# Shaping a nanobody against an IS200-like transposase domain

The target is a transposase IS200-like domain-containing protein from Candidatus Raymondbacteria bacterium RIFOXYD12_FULL_49_13. The binding site is a helical surface of charged and aromatic side chains, bordered by strands.

Target sequence: MIHYNIHSFENTKPFLITPLALMCCENLMKCHAEKKIVIHAFCLMPNHLHLCVDGVFEKTKSVVDRWKSFTTHESWKHGWKGKLWQERYLPKEINSEKGESEVMEYVLWNPERAGLVSIWKEWPYWAEPPYGKIGWRKTGEAVSGLAPIETKT

Starting nanobody (VHH): QVQLQESGGGLVQAGGSLRLSCAASGSDFVILSPGWYRQAPGKQRELVAHSSLRRETEYADSVKGRFTISRDNAKNTVYLQMNSLKPEDTAVYYCNAFVIEDDGSTGDYWGQGTQVTVSS

Predicted starting complex, target first:
Amino acid sequence: MIHYNIHSFENTKPFLITPLALMCCENLMKCHAEKKIVIHAFCLMPNHLHLCVDGVFEKTKSVVDRWKSFTTHESWKHGWKGKLWQERYLPKEINSEKGESEVMEYVLWNPERAGLVSIWKEWPYWAEPPYGKIGWRKTGEAVSGLAPIETKT
Amino acid sequence: QVQLQESGGGLVQAGGSLRLSCAASGSDFVILSPGWYRQAPGKQRELVAHSSLRRETEYADSVKGRFTISRDNAKNTVYLQMNSLKPEDTAVYYCNAFVIEDDGSTGDYWGQGTQVTVSS
């Protein structure tokens, strides 16, 4: 498993802009749905993304870099100007089942640990596919439990 | 790198109490799961207490109800409160922590150990 920790340019807070944050999350999930990347978990914080993916660094990095470039261009439609992301980031490989589980817990719990919400599942910008918080797909109120992208019909 | 340092060990009479501390130091890191282990002479190291990031706890059966693991994230310190101590609790106690550093690196770290001796 690979953990990506990707910061906004100059640690600004672009993801307080709801349409921008939703655009980033929706496009990341599209990459997963199209099998370009296999996502174990992500959480989009106000100034950074935590992303856990299956595979190897070289294969996943190209997908992440294209996603960064795409979301930068799309961010301008939501009032953002200039660079969205820091250029450099250091992905880390996690090679044990214990390490994978605990890093995924860290990723998902980040908003609660940061004091942004009382219960981590109430944060609008997270997924553990096939499950996710519905708020990242809406401009409205997040609901508890499974997201509309649930595999049930 | 992260370093772990135990303190609070010593000699105590049976039925007494001790509080072990484990201070973690280093550049920006988060303790994901702390643990306490012990090793008596001639025995293998055994789990005493473990806690997850969300504070789910696990205890050895021999210490349940007597020992409590806790943490102070502001001080990067892990504690083991040991009550109703018995001579069979005599061992070297080791702090263990699985951590994530600010660059995303993870590591499993051990302290040097602190002696606990419980006299009858």

Residues are numbered sequentially along each chain, not by an antibody scheme. Every structure and outcome here is a computed prediction, and none is a laboratory measurement.

At the start, all three complementarity-determining regions (CDRs) of the binder meet the target. Binder Val30, Leu32, Leu53 and Ile100 gather around target Tyr106, while binder Leu32, Ser33 and Phe98 contact target Glu102. Salt bridges join binder Arg54 to target Glu105 and binder Asp103 to target Lys92. This design is the first lead, and each mutant is built on the current lead and compared with it.

## Around target Tyr106 and Glu102

Mutating binder Ile100 to Gln is predicted to weaken binding. In CDR3, isoleucine rests against target Tyr106, whereas glutamine only grazes target His3, Lys92, Ile94 and Val103. The pose shifts, breaking the salt bridge and hydrogen bond to target Lys92 and separating binder Val30 from target Arg113. A polar amide is probably a poor substitute for hydrocarbon beside this ring.

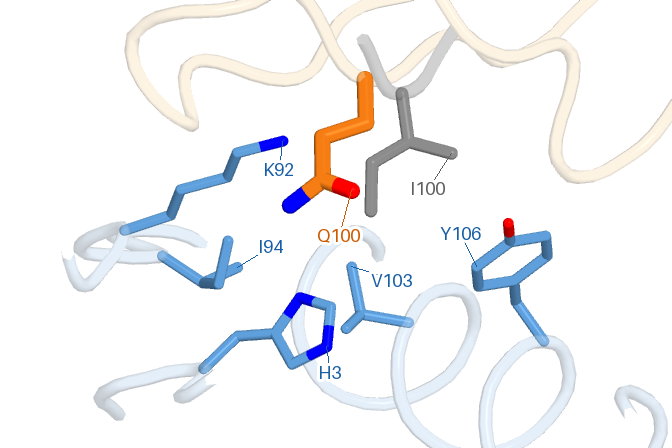
Binder Ile100 to Gln, with the old side chain in gray, the new one in orange, and target His3, Lys92, Ile94, Val103 and Tyr106 in blue. Here and below, any dashes link polar atoms that lie close in one sampled model; only those that persist from model to model count as bonds in the text.

The next mutant combines binder Ser33 to Arg with Asp103 to Gln, and predicted binding is greatly reduced. In the lead, CDR1 Ser33 hydrogen-bonds to target Glu102, and CDR3 Asp103 pairs with target Lys92. Arginine might seem a natural partner for glutamate, but it needs much more room than serine. The mutant cannot be placed reliably on the target, and neither mutation can be blamed alone.

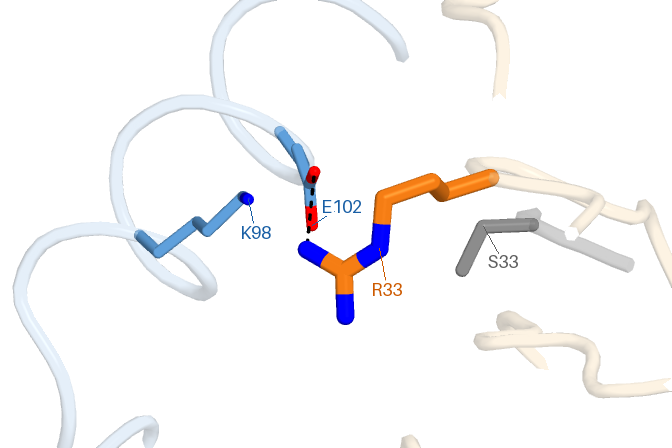
Binder Ser33 to Arg, with target Lys98 and Glu102.

With binder His50 to Tyr and Phe98 to Leu, the nanobody is expected to be a far weaker binder. His50 in CDR2 only brushes target Lys98 and Glu102, while Phe98 in CDR3 lies against target Gly99 and Glu102. No dependable pose emerges for the mutant. Leucine may fail to cover the flat surface that glycine leaves on a helix, or tyrosine may crowd its neighbors. The starting design remains the lead.

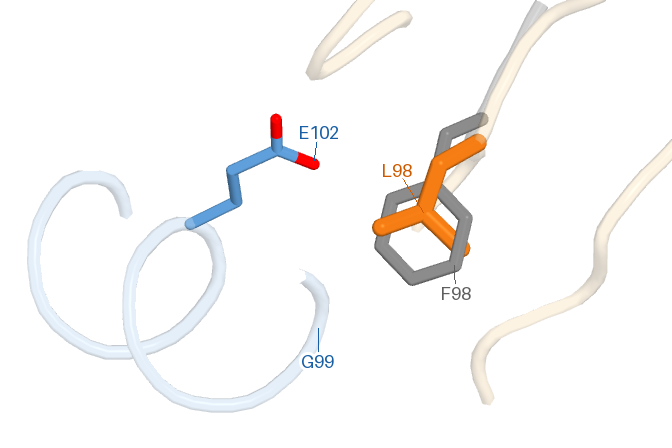
Binder Phe98 to Leu, with target Gly99 and Glu102.

## The aromatic patch at target Tyr106 and Trp109

Binder Leu53 to Ile, together with Gly104 to Asp, is predicted to strengthen binding. In CDR2, leucine touches target Glu105, Tyr106 and Trp109, whereas isoleucine packs only against Trp109. In CDR3, glycine skims target His3 and Lys92, and aspartate skims only Lys92. These contacts do not explain the gain, although an acid near lysine could help. Both mutations are carried forward.

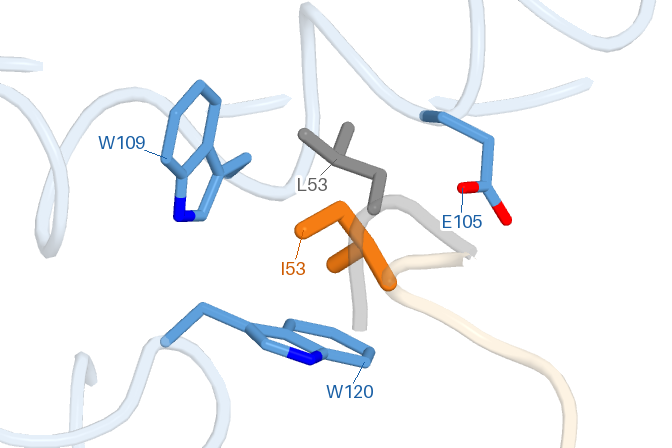
Binder Leu53 to Ile, with the old binder laid onto the new pose, near target Glu105, Trp109 and Trp120.

When binder Leu32 is mutated to Val, predicted binding is improved. Both side chains reach from CDR1 to target Glu102 and Tyr106, so the partners do not change. The shorter valine may simply fit between them with less strain. This mutant becomes the current lead.

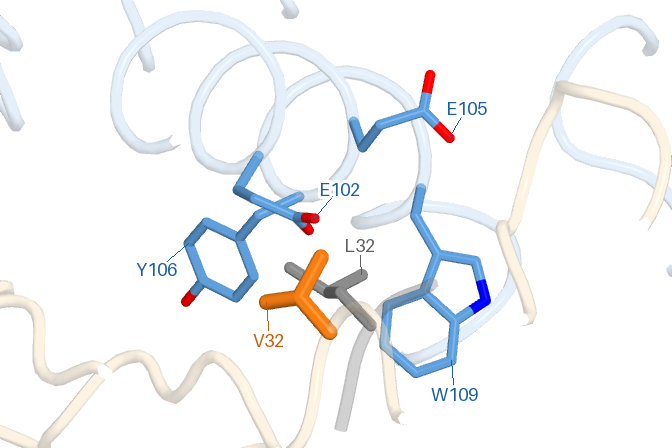
Binder Leu32 to Val, with target Glu102, Glu105, Tyr106 and Trp109.

Pairing binder Val32 to Pro with Ile100 to Glu is predicted to be severely damaging. Both original residues lean on target Tyr106, Val32 also meets target Glu102, and the mutant has no credible bound position. Proline constrains the backbone, and glutamate brings charge to a hydrophobic contact. Either could be responsible, and neither is kept.

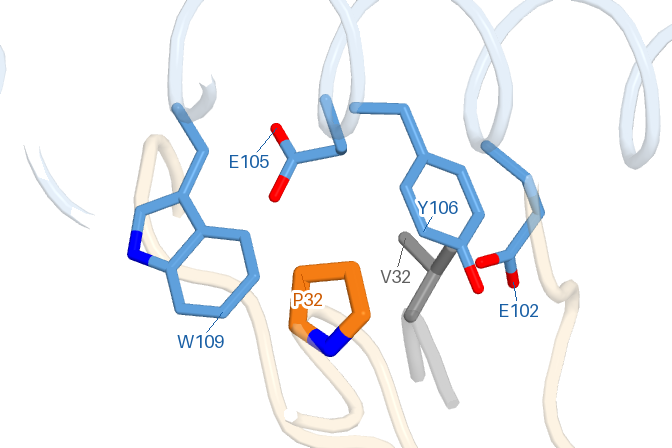
Binder Val32 to Pro, beside target Glu102, Glu105, Tyr106 and Trp109.

## CDR3 and the target's strands

Changing binder Ser105 to His sharply reduces predicted binding. Serine lightly touches target Lys92, while histidine finds no lasting partner. The backbones of binder Glu101 and Asp102 now hydrogen-bond to that lysine, and the Asp103 salt bridge disappears. Binder Asp104 leaves target His3, binder Val32 leaves target Glu102, and binder Arg71 meets target Trp109. A residue with little direct contact may therefore matter through the shape of its loop.

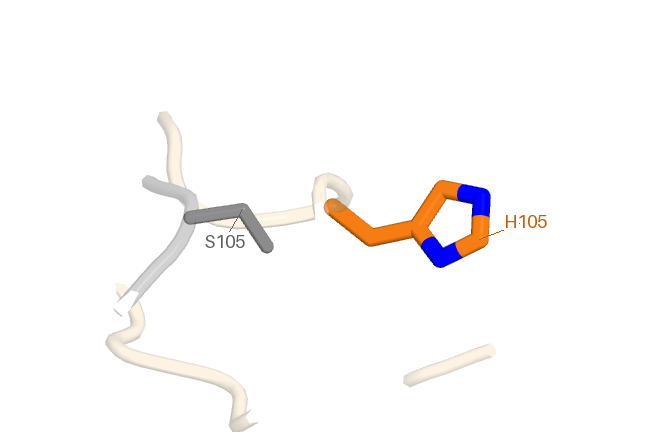
Binder Ser105 to His, with the old binder laid onto the new pose and no target residue close enough to be drawn.

A mutant carrying binder Val32 to Ile and Ser105 to Gly is expected to be a much weaker binder. Isoleucine keeps target Tyr106 but trades Glu102 for Trp109, and glycine makes no stable contact. Again the CDR3 backbone replaces the salt bridge at target Lys92, and binder Asp104 lets go of target His3 and Asn5. The resemblance to the previous mutant suggests a role for position 105, though isoleucine may contribute.

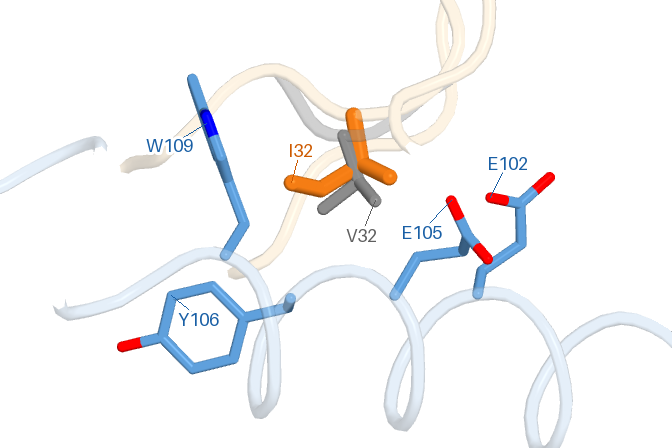
Binder Val32 to Ile, with target Glu102, Glu105, Tyr106 and Trp109.

Binder Asp104 to Tyr plus Asp108 to Ser is predicted to weaken binding. Tyrosine preserves the aspartate's contacts with target His3 and Asn5, including the hydrogen bond to Asn5, and adds target His50, Lys92 and Tyr106. Binder Ile100 also gains target Val103. Serine, however, gives up the salt bridge from Asp108 to target Lys98. That loss may outweigh the added packing, and the lead stays as it is.

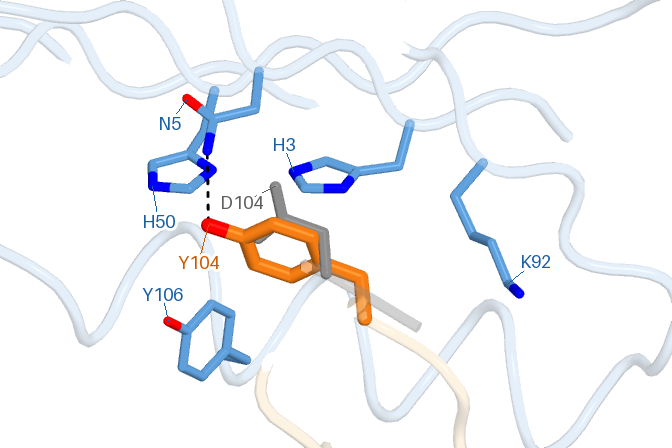
Binder Asp104 to Tyr, with target His3, Asn5, His50, Lys92 and Tyr106.

## Where CDR1 and CDR3 meet the helix

The single mutation of binder Ile100 to Met is predicted to be highly damaging. Methionine still lies against target Tyr106, and binder Phe98 gains target Val103. Yet binder Val32 loses target Glu102, binder Asp104 loses target His3, and backbone hydrogen bonds again replace the salt bridge at target Lys92. Hydrophobicity alone appears insufficient: a long, flexible chain may position CDR3 less well than a branched one.

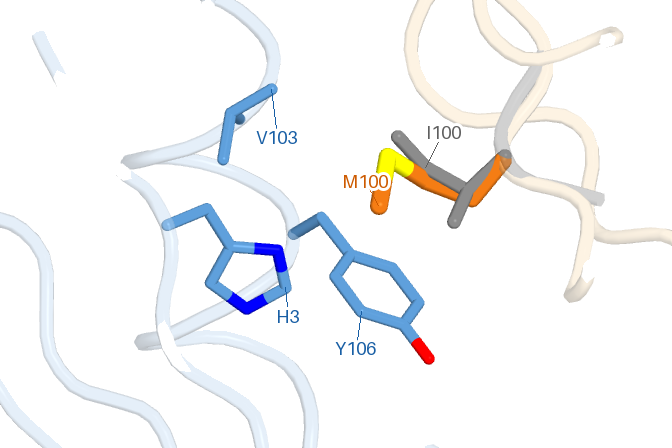
Binder Ile100 to Met, with target His3, Val103 and Tyr106.

For binder Val32 to Lys with Thr106 to Gly, predicted binding is far lower. Valine sits against target Glu102 and Tyr106, while the CDR3 threonine makes only glancing contact with target Ile94 and Val103. The mutant's placement is too uncertain to interpret. Lysine may be too long for the space despite the nearby acid, or glycine may loosen the loop. Neither enters the lead.

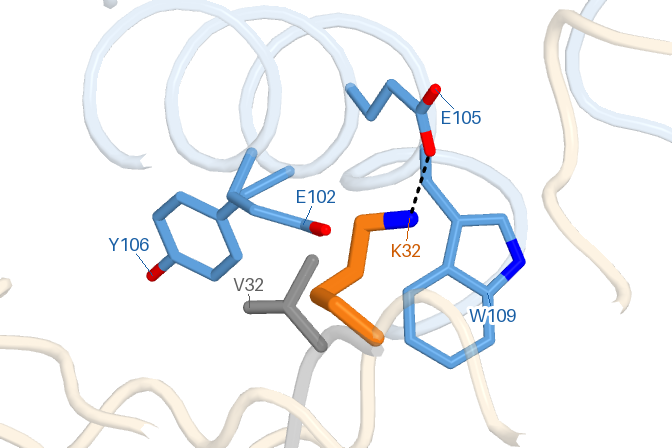
Binder Val32 to Lys, near target Glu102, Glu105, Tyr106 and Trp109.

Combining binder Ser33 to Gly with Ile100 to Val is predicted to be advantageous. Glycine surrenders the hydrogen bond to target Glu102, but binder His50 now supplies one. Valine retains target Tyr106, while binder Val32 gains target Glu105 and binder Phe98 gains target Val103. The smaller residues may let the loops settle closer, although their effects cannot be separated. The salt bridge from binder Asp103 to target Lys92 is lost here too, so it appears dispensable. Both mutations join the current lead.

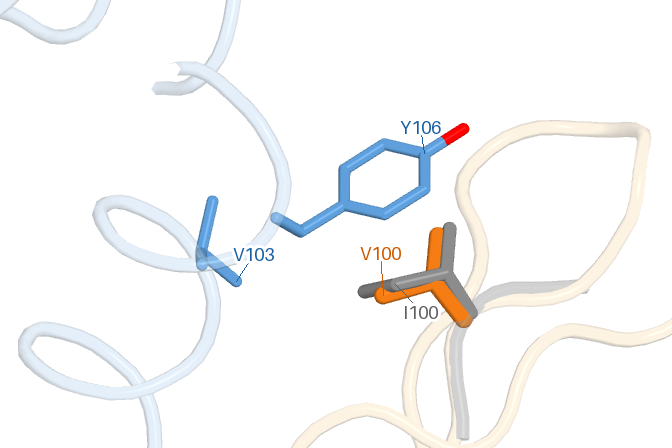
Binder Ile100 to Val, with target Val103 and Tyr106.

## The charged rim

Mutating binder Asp103 to Arg is predicted to weaken binding greatly. Either side chain scarcely reaches target Lys92, but with arginine the backbone of binder Glu101 bonds to it. Binder Asp104 loses its packing against target His3 and its hydrogen bond to Asn5, and binder Val32 loses target Glu105. A positive charge near the lysine plausibly pushes CDR3 into another arrangement.

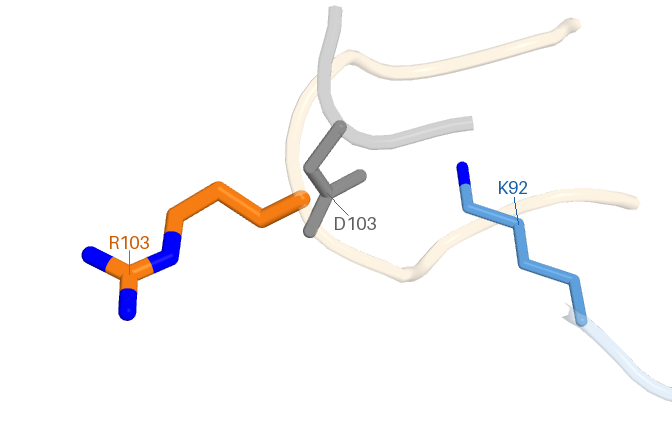
Binder Asp103 to Arg, with target Lys92.

Binder Asp108 to Gly gives what is expected to be a much weaker binder. Aspartate packs against target Lys98 and forms a salt bridge with it, and glycine does neither. The hydrogen bond from binder Asn96 to that lysine also goes, as do the contacts of binder Val32 with target Glu105 and binder Asp104 with target His3. Together with the earlier serine mutant, this suggests that the charge pair anchors CDR3.

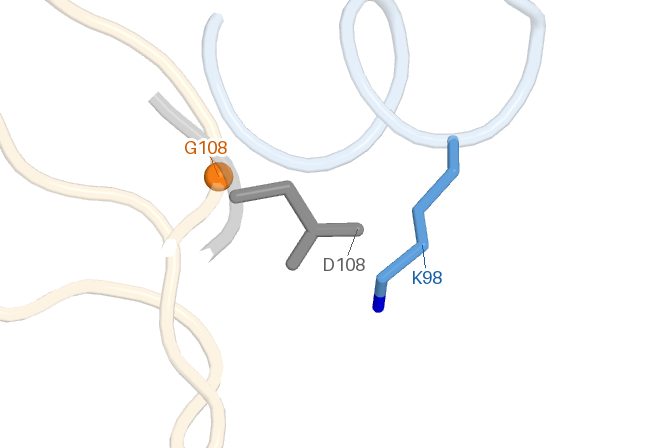
Binder Asp108 to Gly, with target Lys98.

With binder Arg54 to Gly, predicted binding is reduced. This CDR2 arginine forms salt bridges with target Glu105 and Glu128, lies along Glu105, Leu108 and Trp120, and makes a backbone hydrogen bond to Glu105. Glycine keeps only faint contact with Glu105 and Trp120, and binder Val32 also loses Glu105. Arginine probably suits this spot because its long stem covers nonpolar surface while its tip meets the acids, so the lead retains it.

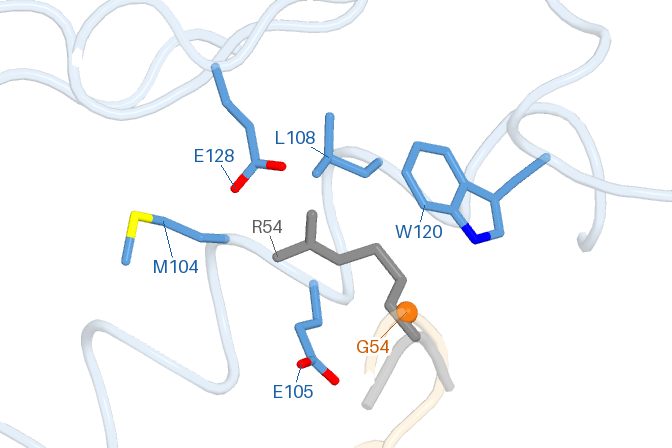
Binder Arg54 to Gly, with target Met104, Glu105, Leu108, Trp120 and Glu128.

## The whole interface

The best design carries Leu32 to Val, Ser33 to Gly, Leu53 to Ile, Ile100 to Val and Gly104 to Asp. Its predicted binding is greatly improved over the start, and its interface is modelled with confidence.

Final sequence: QVQLQESGGGLVQAGGSLRLSCAASGSDFVIVGPGWYRQAPGKQRELVAHSSIRRETEYADSVKGRFTISRDNAKNTVYLQMNSLKPEDTAVYYCNAFVVEDDDSTGDYWGQGTQVTVSS

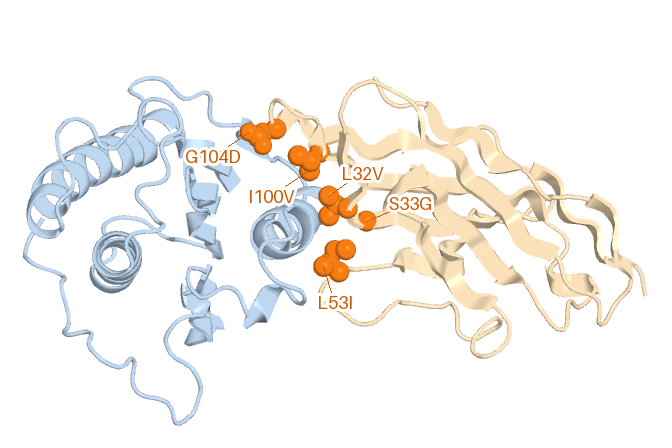
The final complex, with the target in pale blue, the binder in pale orange and side chains that differ from the start as orange spheres.

At the center, the predictions favor compact, branched hydrophobic residues: binder Val30, Val32, Ile53 and Val100 around target Tyr106 and Trp109. Nearby, binder Phe98 covers target Gly99, and binder His50 hydrogen-bonds to target Glu102, with glycine at binder position 33. Of the retained mutations, only Val32 shows its benefit in isolation.

At the rim, they favor complementary polar partners: binder Arg54 for target Glu105 and Glu128, binder Asp108 and Asn96 for target Lys98, and binder Asp104 for target His3 and Asn5.

They disfavor glutamine or methionine at binder position 100, arginine at 103, histidine at 105, and removal of the charged side chains at 54 and 108. Paired mutants also caution, less directly, against proline, lysine or isoleucine at 32 and arginine at 33. Extra contacts are not enough, since every mutant that gains backbone hydrogen bonds between CDR3 and target Lys92 also loses contacts elsewhere and is predicted to bind far more weakly.